Side-chain requirements of a nanobody against a Myxococcota carrier domain

The target is a carrier domain-containing protein from Myxococcota, possibly one domain of a longer chain. Its binding site is largely helical, with exposed hydrophobic side chains bordered by acidic ones. Every structure and every conclusion about binding here comes from computation, not measurement.

Target sequence: MDATSVNQALKGFITEKLLHGDGADLTDHTPLLEWEIVDSLAMVSLLTFVQKTFGVTIPDAEVSPRNFQSIEALQNLIVNVAQDRPEAADGDTNKGA

Starting nanobody: QVQLVESGGSLVQPGGSLRLSCAASGRTFSSYDHGWFRQAPGKEREFVAAIRGKSGSTNYADSAKGRFTLSRDNTKNTVYLQMNSLKPDDTAVYYCAAFALPYVGGELEFSMYWGQGTQVTVSS

Predicted starting complex, target first:
């Protein structure tokens, strides 16, 4: 899972679902929570989107304002969780060489 | 502490109607946003509808728009999902959820609670 792919998927979701197509000014550093682009319910919708799109389940302890404040913060969280959670462990028999 | 108890899930025929209830515990009901999510076997949990605690504004997923109506009764601390024109694709466990993102001491904090789920089955 690369950061560029995650970035593009997050921008697409936020633009389409939260900004109703008005994402022209959206940047990696746009303050999503401070500007109320993402509210508490949208945070949960993002988690569902991330699992569906990347197969990554963010632990409840990581669902925090610090991690959801910007696209860059959320992108970094997703990449880090994917690296720290060997989801490959569910496929160990396939990789068991 | 928020506890959520769903009820009203049942077996219904296609085209039928069903009303789900979510009773929330505690004196903080109006300070939380409430939503309904659903999960079919082998699928991801998906958003259905939400109502904002402060404004009372509602938002619906495209799959629910025009068929489902979300409402609340603040005197009973209860959120309702009226589901009409039900289709087999609506078969899922429906979860009530409560969320808040309050400022505490100048910092945002996130609170998240889920109910146990109630099964809805739409089958001919």

Numbering is sequential along each chain rather than by an antibody scheme, and swapped residues always belong to the nanobody. Initially, CDR3 residues Phe99, Leu101, Leu108 and Phe110 cover a patch around target Ser40 and Met43, while Asp33 (CDR1) and Arg52 (CDR2) supply polar contacts. Each round is compared with the baseline, the best design so far.

1. The variant with Asp33 to Asn, Leu101 to Thr and Met112 to Arg behaves, in prediction, as a severely compromised binder. Asn removes a charge near target Asp39, but Thr shortens the cover over target Met43, and Arg brings charge beside target Val44. The variant cannot be placed reliably, so its contacts are unknown.

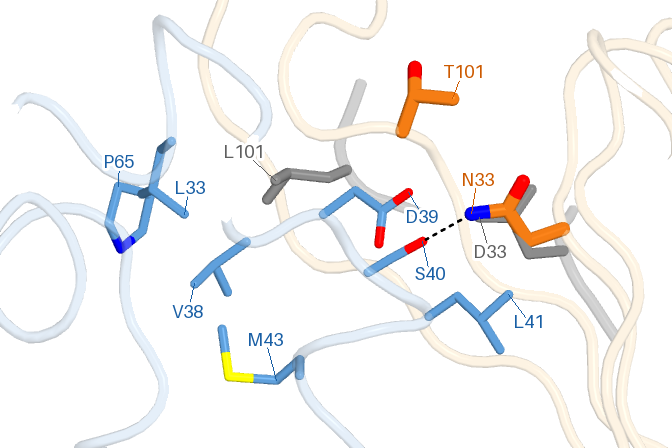
Leu101 to Thr and Asp33 to Asn near target Asp39, Ser40 and Met43, with old side chains gray, new ones orange and target residues blue. Throughout, dashed lines are the polar contacts of just the one model drawn; the text goes by what most predictions agree on, which may be fewer bonds.

2. Swapping Leu108 to Met and Phe110 to His makes predicted binding much weaker. Leu108 rests on target Leu33 and Pro65, and Phe110 on target Ser40, Met43 and Val63. No dependable arrangement emerges; polar His may suit this greasy surface poorly.

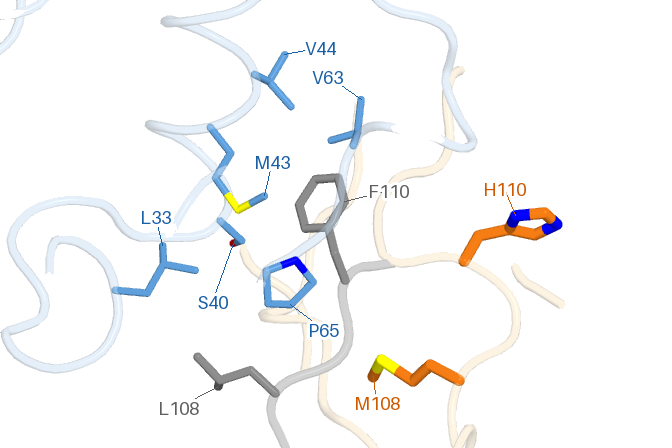
Phe110 to His and Leu108 to Met near target Leu33, Met43 and Pro65, overlaid on the baseline pose.

3. With Ala100 to Ser and Leu108 to Gly, computed affinity worsens. Ala100 only grazes target Ser40, whereas Gly deletes the side chain covering target Leu33 and Pro65 and may loosen CDR3. The binding geometry is uncertain.

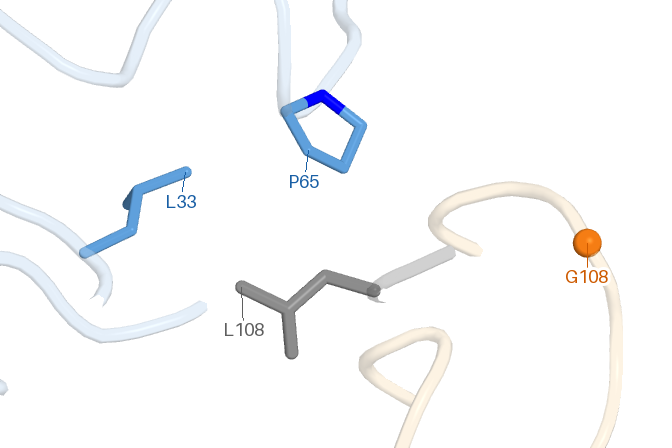
Leu108 to Gly beside target Leu33 and Pro65, overlaid on the baseline pose.

4. The model estimates that Ala100 to Tyr with Leu101 to Tyr diminishes binding. Both add bulk near target Ser40, where Leu101 already lies against target Asp39 and Met43. Crowding is plausible, though no trustworthy structure confirms it.

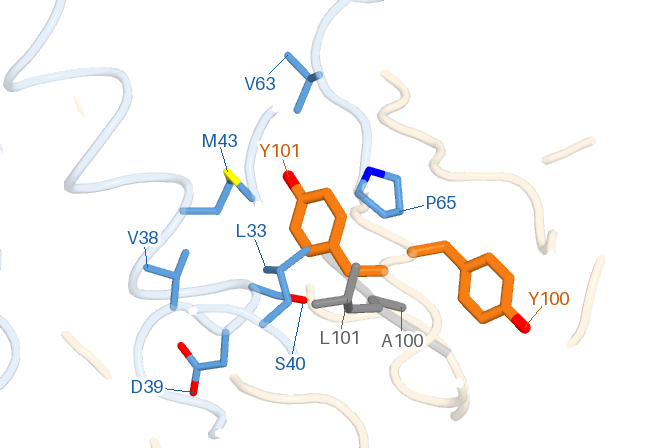
Leu101 to Tyr and Ala100 to Tyr near target Asp39, Ser40 and Met43.

5. The variant with Phe99 to Glu and Leu101 to Phe is modelled as a far poorer binder, with no settled position. Phe99 covers target Ser40, Leu41 and Val44. Burying a carboxylate there, close to target Asp39, would probably be costly.

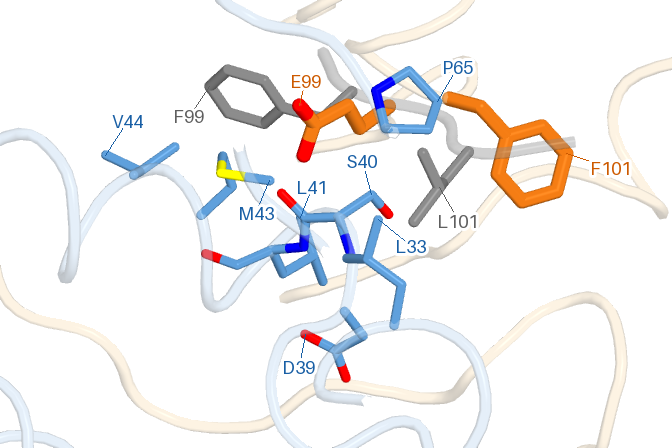
Phe99 to Glu and Leu101 to Phe near target Ser40, Leu41 and Val44.

6. Combining Asp33 to Ile, Phe99 to His and Leu101 to Phe makes expected binding much weaker. Ile cannot keep the hydrogen bond from Asp33 to target Ser40, and both CDR3 swaps reshape the neighbouring hydrophobic contact. With the docking unresolved, their shares remain unclear.

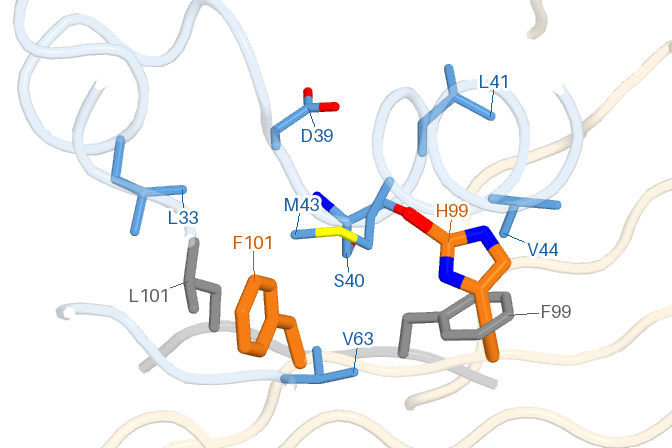
Leu101 to Phe and Phe99 to His near target Ser40, Met43 and Val44.

7. For Glu109 to Asp and Phe110 to Leu, predicted affinity falls. Glu109 merely brushes target Pro65, and Asp keeps its charge. Leu stays hydrophobic but may cover target Met43 and Val63 less fully than a ring, although its placement is unreliable.

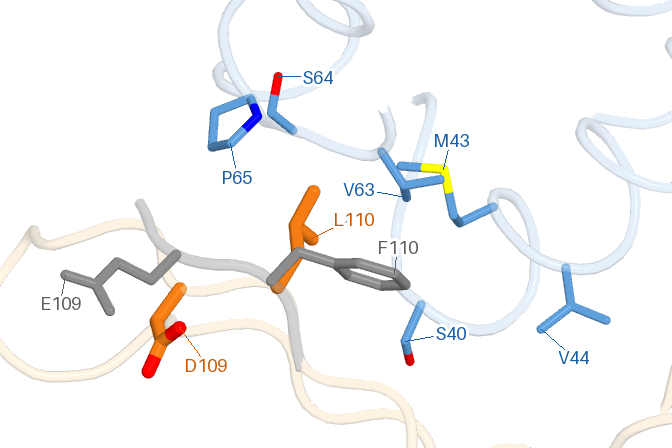
Phe110 to Leu and Glu109 to Asp near target Met43, Val63 and Pro65.

8. By the model's estimate, Phe99 to Tyr with Leu101 to Gly reduces binding and leaves the complex ill defined. Tyr adds a hydroxyl to the ring facing target Leu41 and Val44, while Gly leaves nothing to cover target Met43.

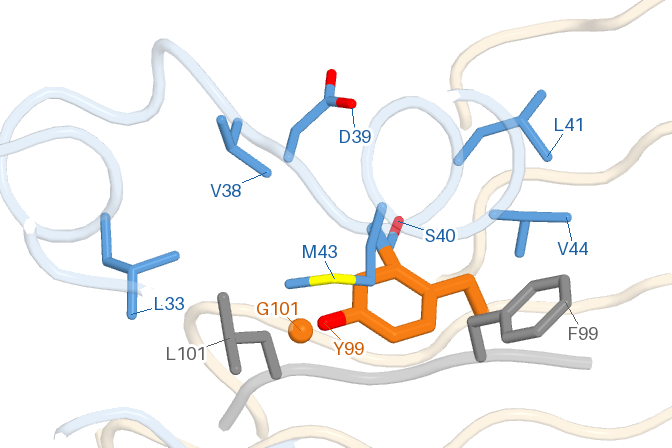
Phe99 to Tyr and Leu101 to Gly near target Leu41, Met43 and Val44.

9. The variant carrying Phe99 to Trp and Phe110 to Ser is predicted to be a badly compromised binder. One swap enlarges the ring over target Val44, and the other removes the ring over target Met43 and Val63. No credible complex separates their effects.

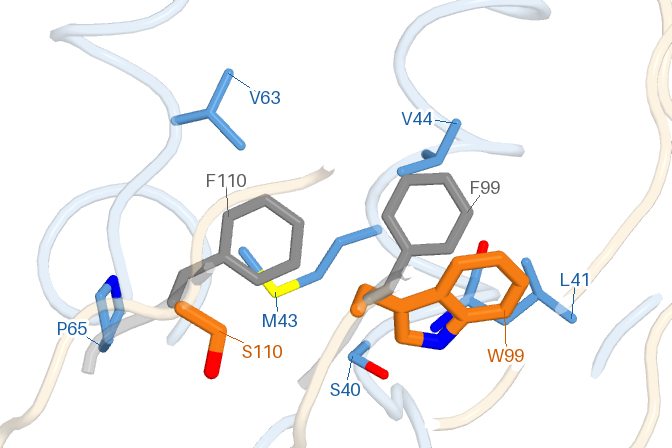
Phe110 to Ser and Phe99 to Trp near target Met43, Val44 and Val63, overlaid on the baseline pose.

10. Swapping Phe99 to Leu and Glu109 to Leu makes computed binding weaker. The first trades a broad ring for a smaller contact surface at target Leu41 and Val44; the second removes a peripheral charge near target Pro65. Where either Leu sits is uncertain.

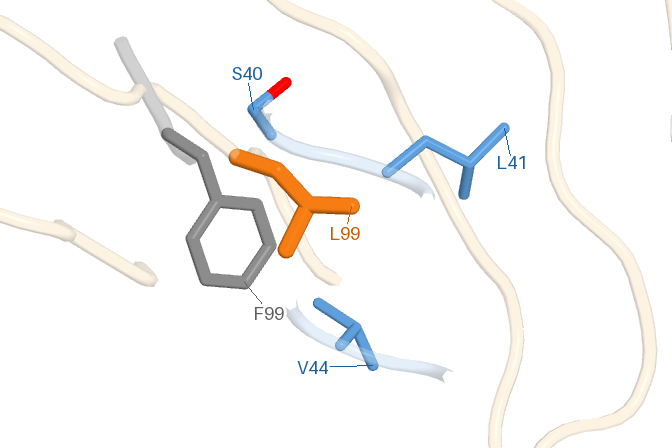
Phe99 to Leu beside target Ser40, Leu41 and Val44.

11. With Phe99 to Leu and Leu101 to Tyr, modelled affinity drops sharply, and no firm arrangement appears. The pair effectively moves a ring from target Val44 toward target Met43, suggesting that shape matters at each position, beyond overall hydrophobicity.

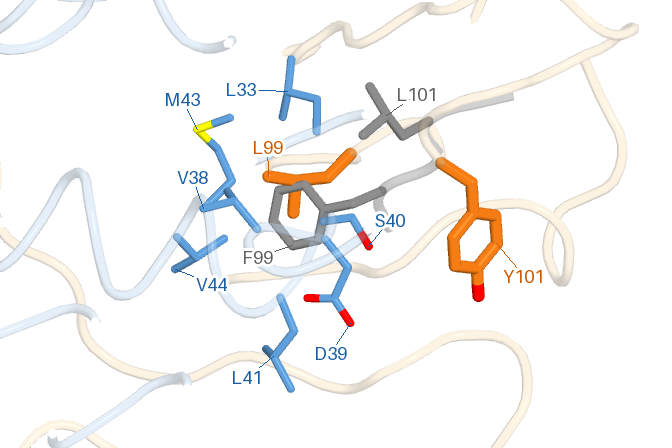
Phe99 to Leu and Leu101 to Tyr near target Ser40, Met43 and Val44.

12. The model estimates that Phe99 to Trp with Tyr103 to Arg boosts binding. Trp99 gives up target Leu41 but still covers target Ser40 and Val44, and, having a ring NH that Phe lacks, hydrogen-bonds to the Ser40 backbone. Where Tyr103 had no lasting contact, Arg forms a salt bridge with target Glu34. Asp33 gains a hydrogen bond to the target Leu41 backbone, while Phe110 loses contact with target Ser40. Neither swap is isolated, and both enter the baseline. Since Trp99 is accommodated here, Ser110 looks the likelier liability in round 9.

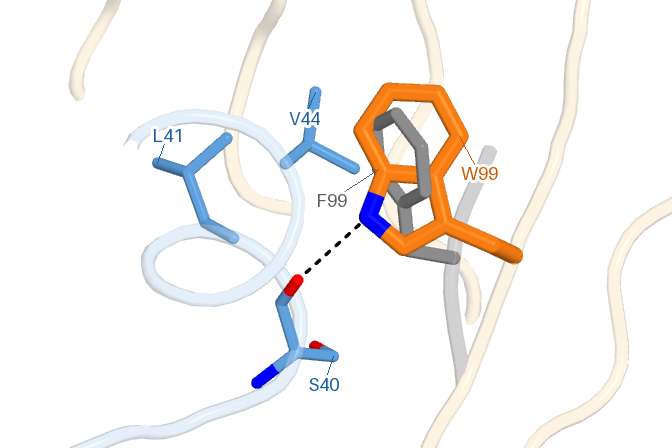
Phe99 to Trp beside target Ser40, Leu41 and Val44.

13. The variant with Arg52 to Glu and Leu101 to Lys is modelled as a much poorer binder, with no reliable orientation. Arg52 forms a salt bridge with target Asp39 and leans on target Leu41; Glu would turn that attraction into repulsion. Lys brings charge to the contact with target Met43.

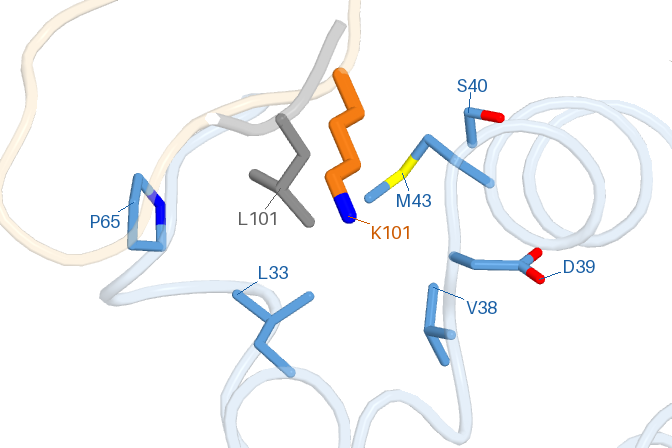
Leu101 to Lys near target Asp39, Ser40 and Met43.

14. Together, Ser30 to Thr, Pro102 to Met and Met112 to Trp make predicted binding much stronger. Positions 30 (CDR1) and 102 (CDR3) have no persistent target contact before or after. Met112 has none in the baseline either, but the broad Trp ring reaches target Val44 and Asp60. That added surface is the likeliest explanation, although losing Pro could also reshape CDR3. All three swaps join the baseline.

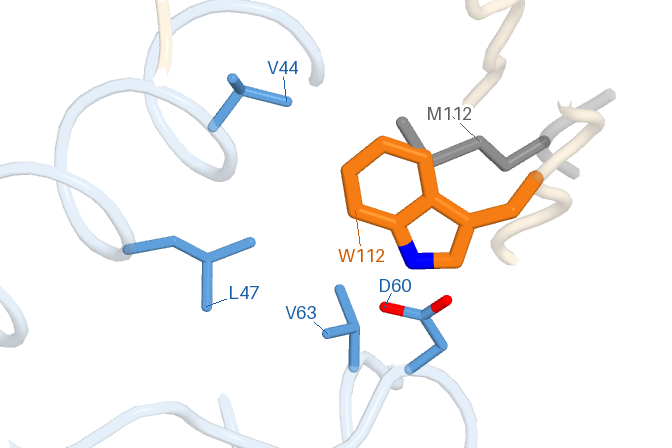
Met112 to Trp near target Val44, Asp60 and Val63.

15. For Asp33 to Glu, Arg52 to Lys and Trp99 to Gln, computed affinity worsens greatly, and the docking is doubtful. The first two keep their charges but alter their reach toward target Ser40 and Asp39. Gln can donate a hydrogen bond but lacks the ring covering target Val44.

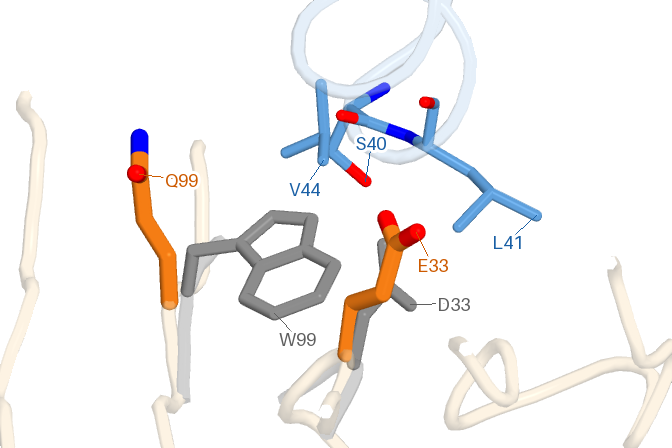
Asp33 to Glu and Trp99 to Gln near target Ser40, Leu41 and Val44, overlaid on the baseline pose.

16. The model estimates that Arg103 to Tyr with Leu108 to Trp lowers binding. The salt bridge to target Glu34 disappears, and Tyr finds no steady partner. Trp108 keeps target Leu33 and Pro65 and also touches Glu34, while Leu101 regains target Asp39. These added contacts apparently do not replace the charge pair, though Trp itself may also cost something.

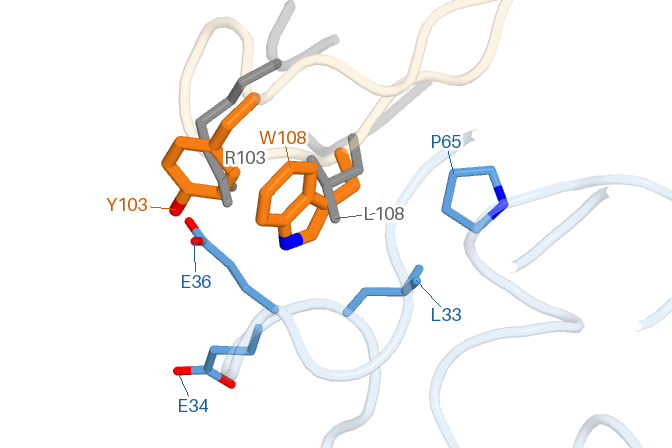
Leu108 to Trp and Arg103 to Tyr near target Leu33, Glu34 and Pro65.

17. The variant with Asp33 to Leu and Arg52 to Trp behaves, in prediction, as a severely weakened binder that cannot be positioned with confidence. These hydrophobic replacements forfeit the hydrogen bonds to target Ser40 and Leu41 and the salt bridge to target Asp39, contacts that probably help orient the nanobody.

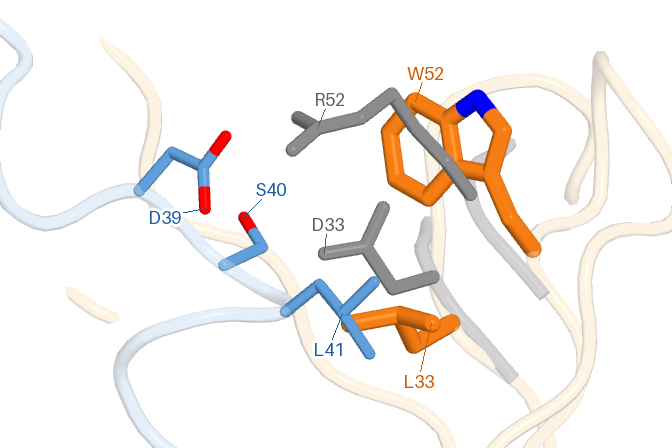
Arg52 to Trp and Asp33 to Leu beside target Asp39, Ser40 and Leu41.

18. Combining Asp33 to Gly, Asn59 to Lys and Trp112 to Ser makes expected binding far weaker, leaving the geometry unresolved. Gly removes the carboxylate engaging target Ser40, Lys replaces the CDR2 amide bonded to target Ser45, and Ser strips the ring from target Val44 and Asp60.

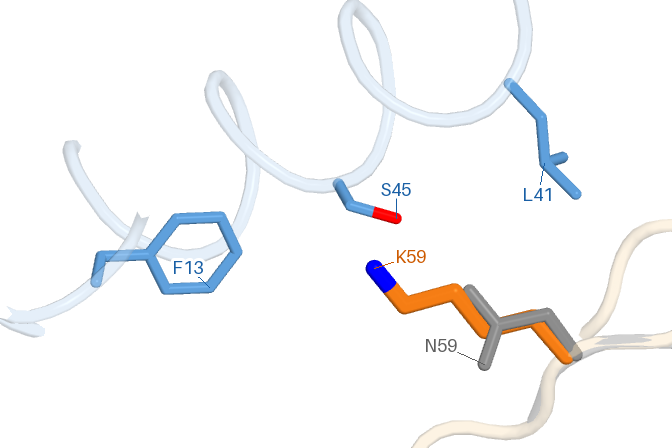
Asn59 to Lys near target Leu41 and Ser45, overlaid on the baseline pose.

19. With Asp33 to Asn, Ala100 to Met and Trp112 to Phe, predicted affinity falls steeply, and no dependable complex forms. Asn may accept hydrogen bonds from target Ser40 and Leu41 less strongly, Met adds bulk beside Ser40, and Phe offers target Val44 less surface. Any of these could be responsible.

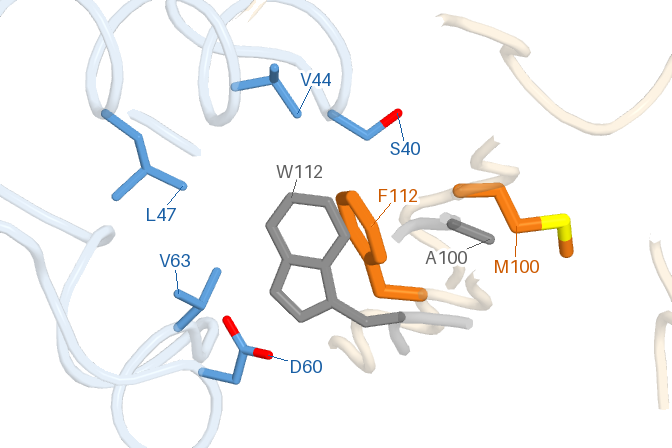
Trp112 to Phe and Ala100 to Met near target Ser40, Val44 and Asp60.

The best design is that of round 14, carrying Ser30 to Thr, Phe99 to Trp, Pro102 to Met, Tyr103 to Arg and Met112 to Trp. It is predicted to bind far better than the start, with moderate confidence in its interface.

Final nanobody: QVQLVESGGSLVQPGGSLRLSCAASGRTFTSYDHGWFRQAPGKEREFVAAIRGKSGSTNYADSAKGRFTLSRDNTKNTVYLQMNSLKPDDTAVYYCAAWALMRVGGELEFSWYWGQGTQVTVSS

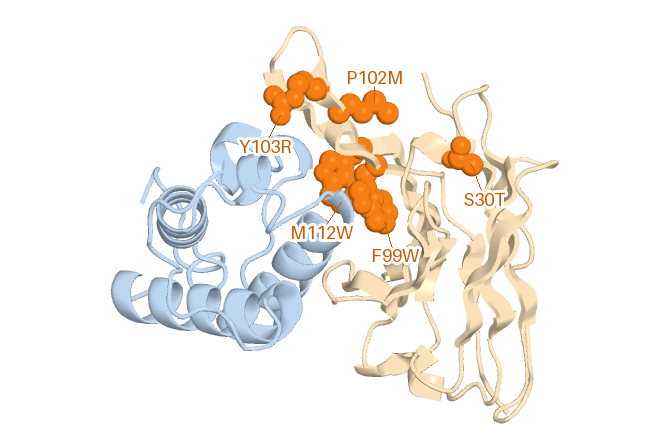
The final complex, with the target pale blue, the nanobody pale orange and side chains differing from the start as orange spheres.

Against this target, the predictions favor a hydrophobic centre with matched polar partners around it. In CDR3, they favor Trp99 over target Ser40 and Val44, Trp112 against target Val44 and Asp60, Phe110 on target Met43 and Val63, and mid-sized leucines at 101 and 108 for target Met43 and Leu33. Arg52 and Arg103 pair with target Asp39 and Glu34, while Asp33 and Asn59 provide short hydrogen-bonding groups for target Ser40 and Ser45. The framework adds Phe37 and Phe47 on target Val44, and Arg45 and Trp114 at target Asp60. Because swaps always came in groups, the cautions are inferences: avoid charged or tiny side chains in the hydrophobic centre, extra bulk at 100 and 101, removal of the arginines, and replacement of Asp33, even though it starts near another acid.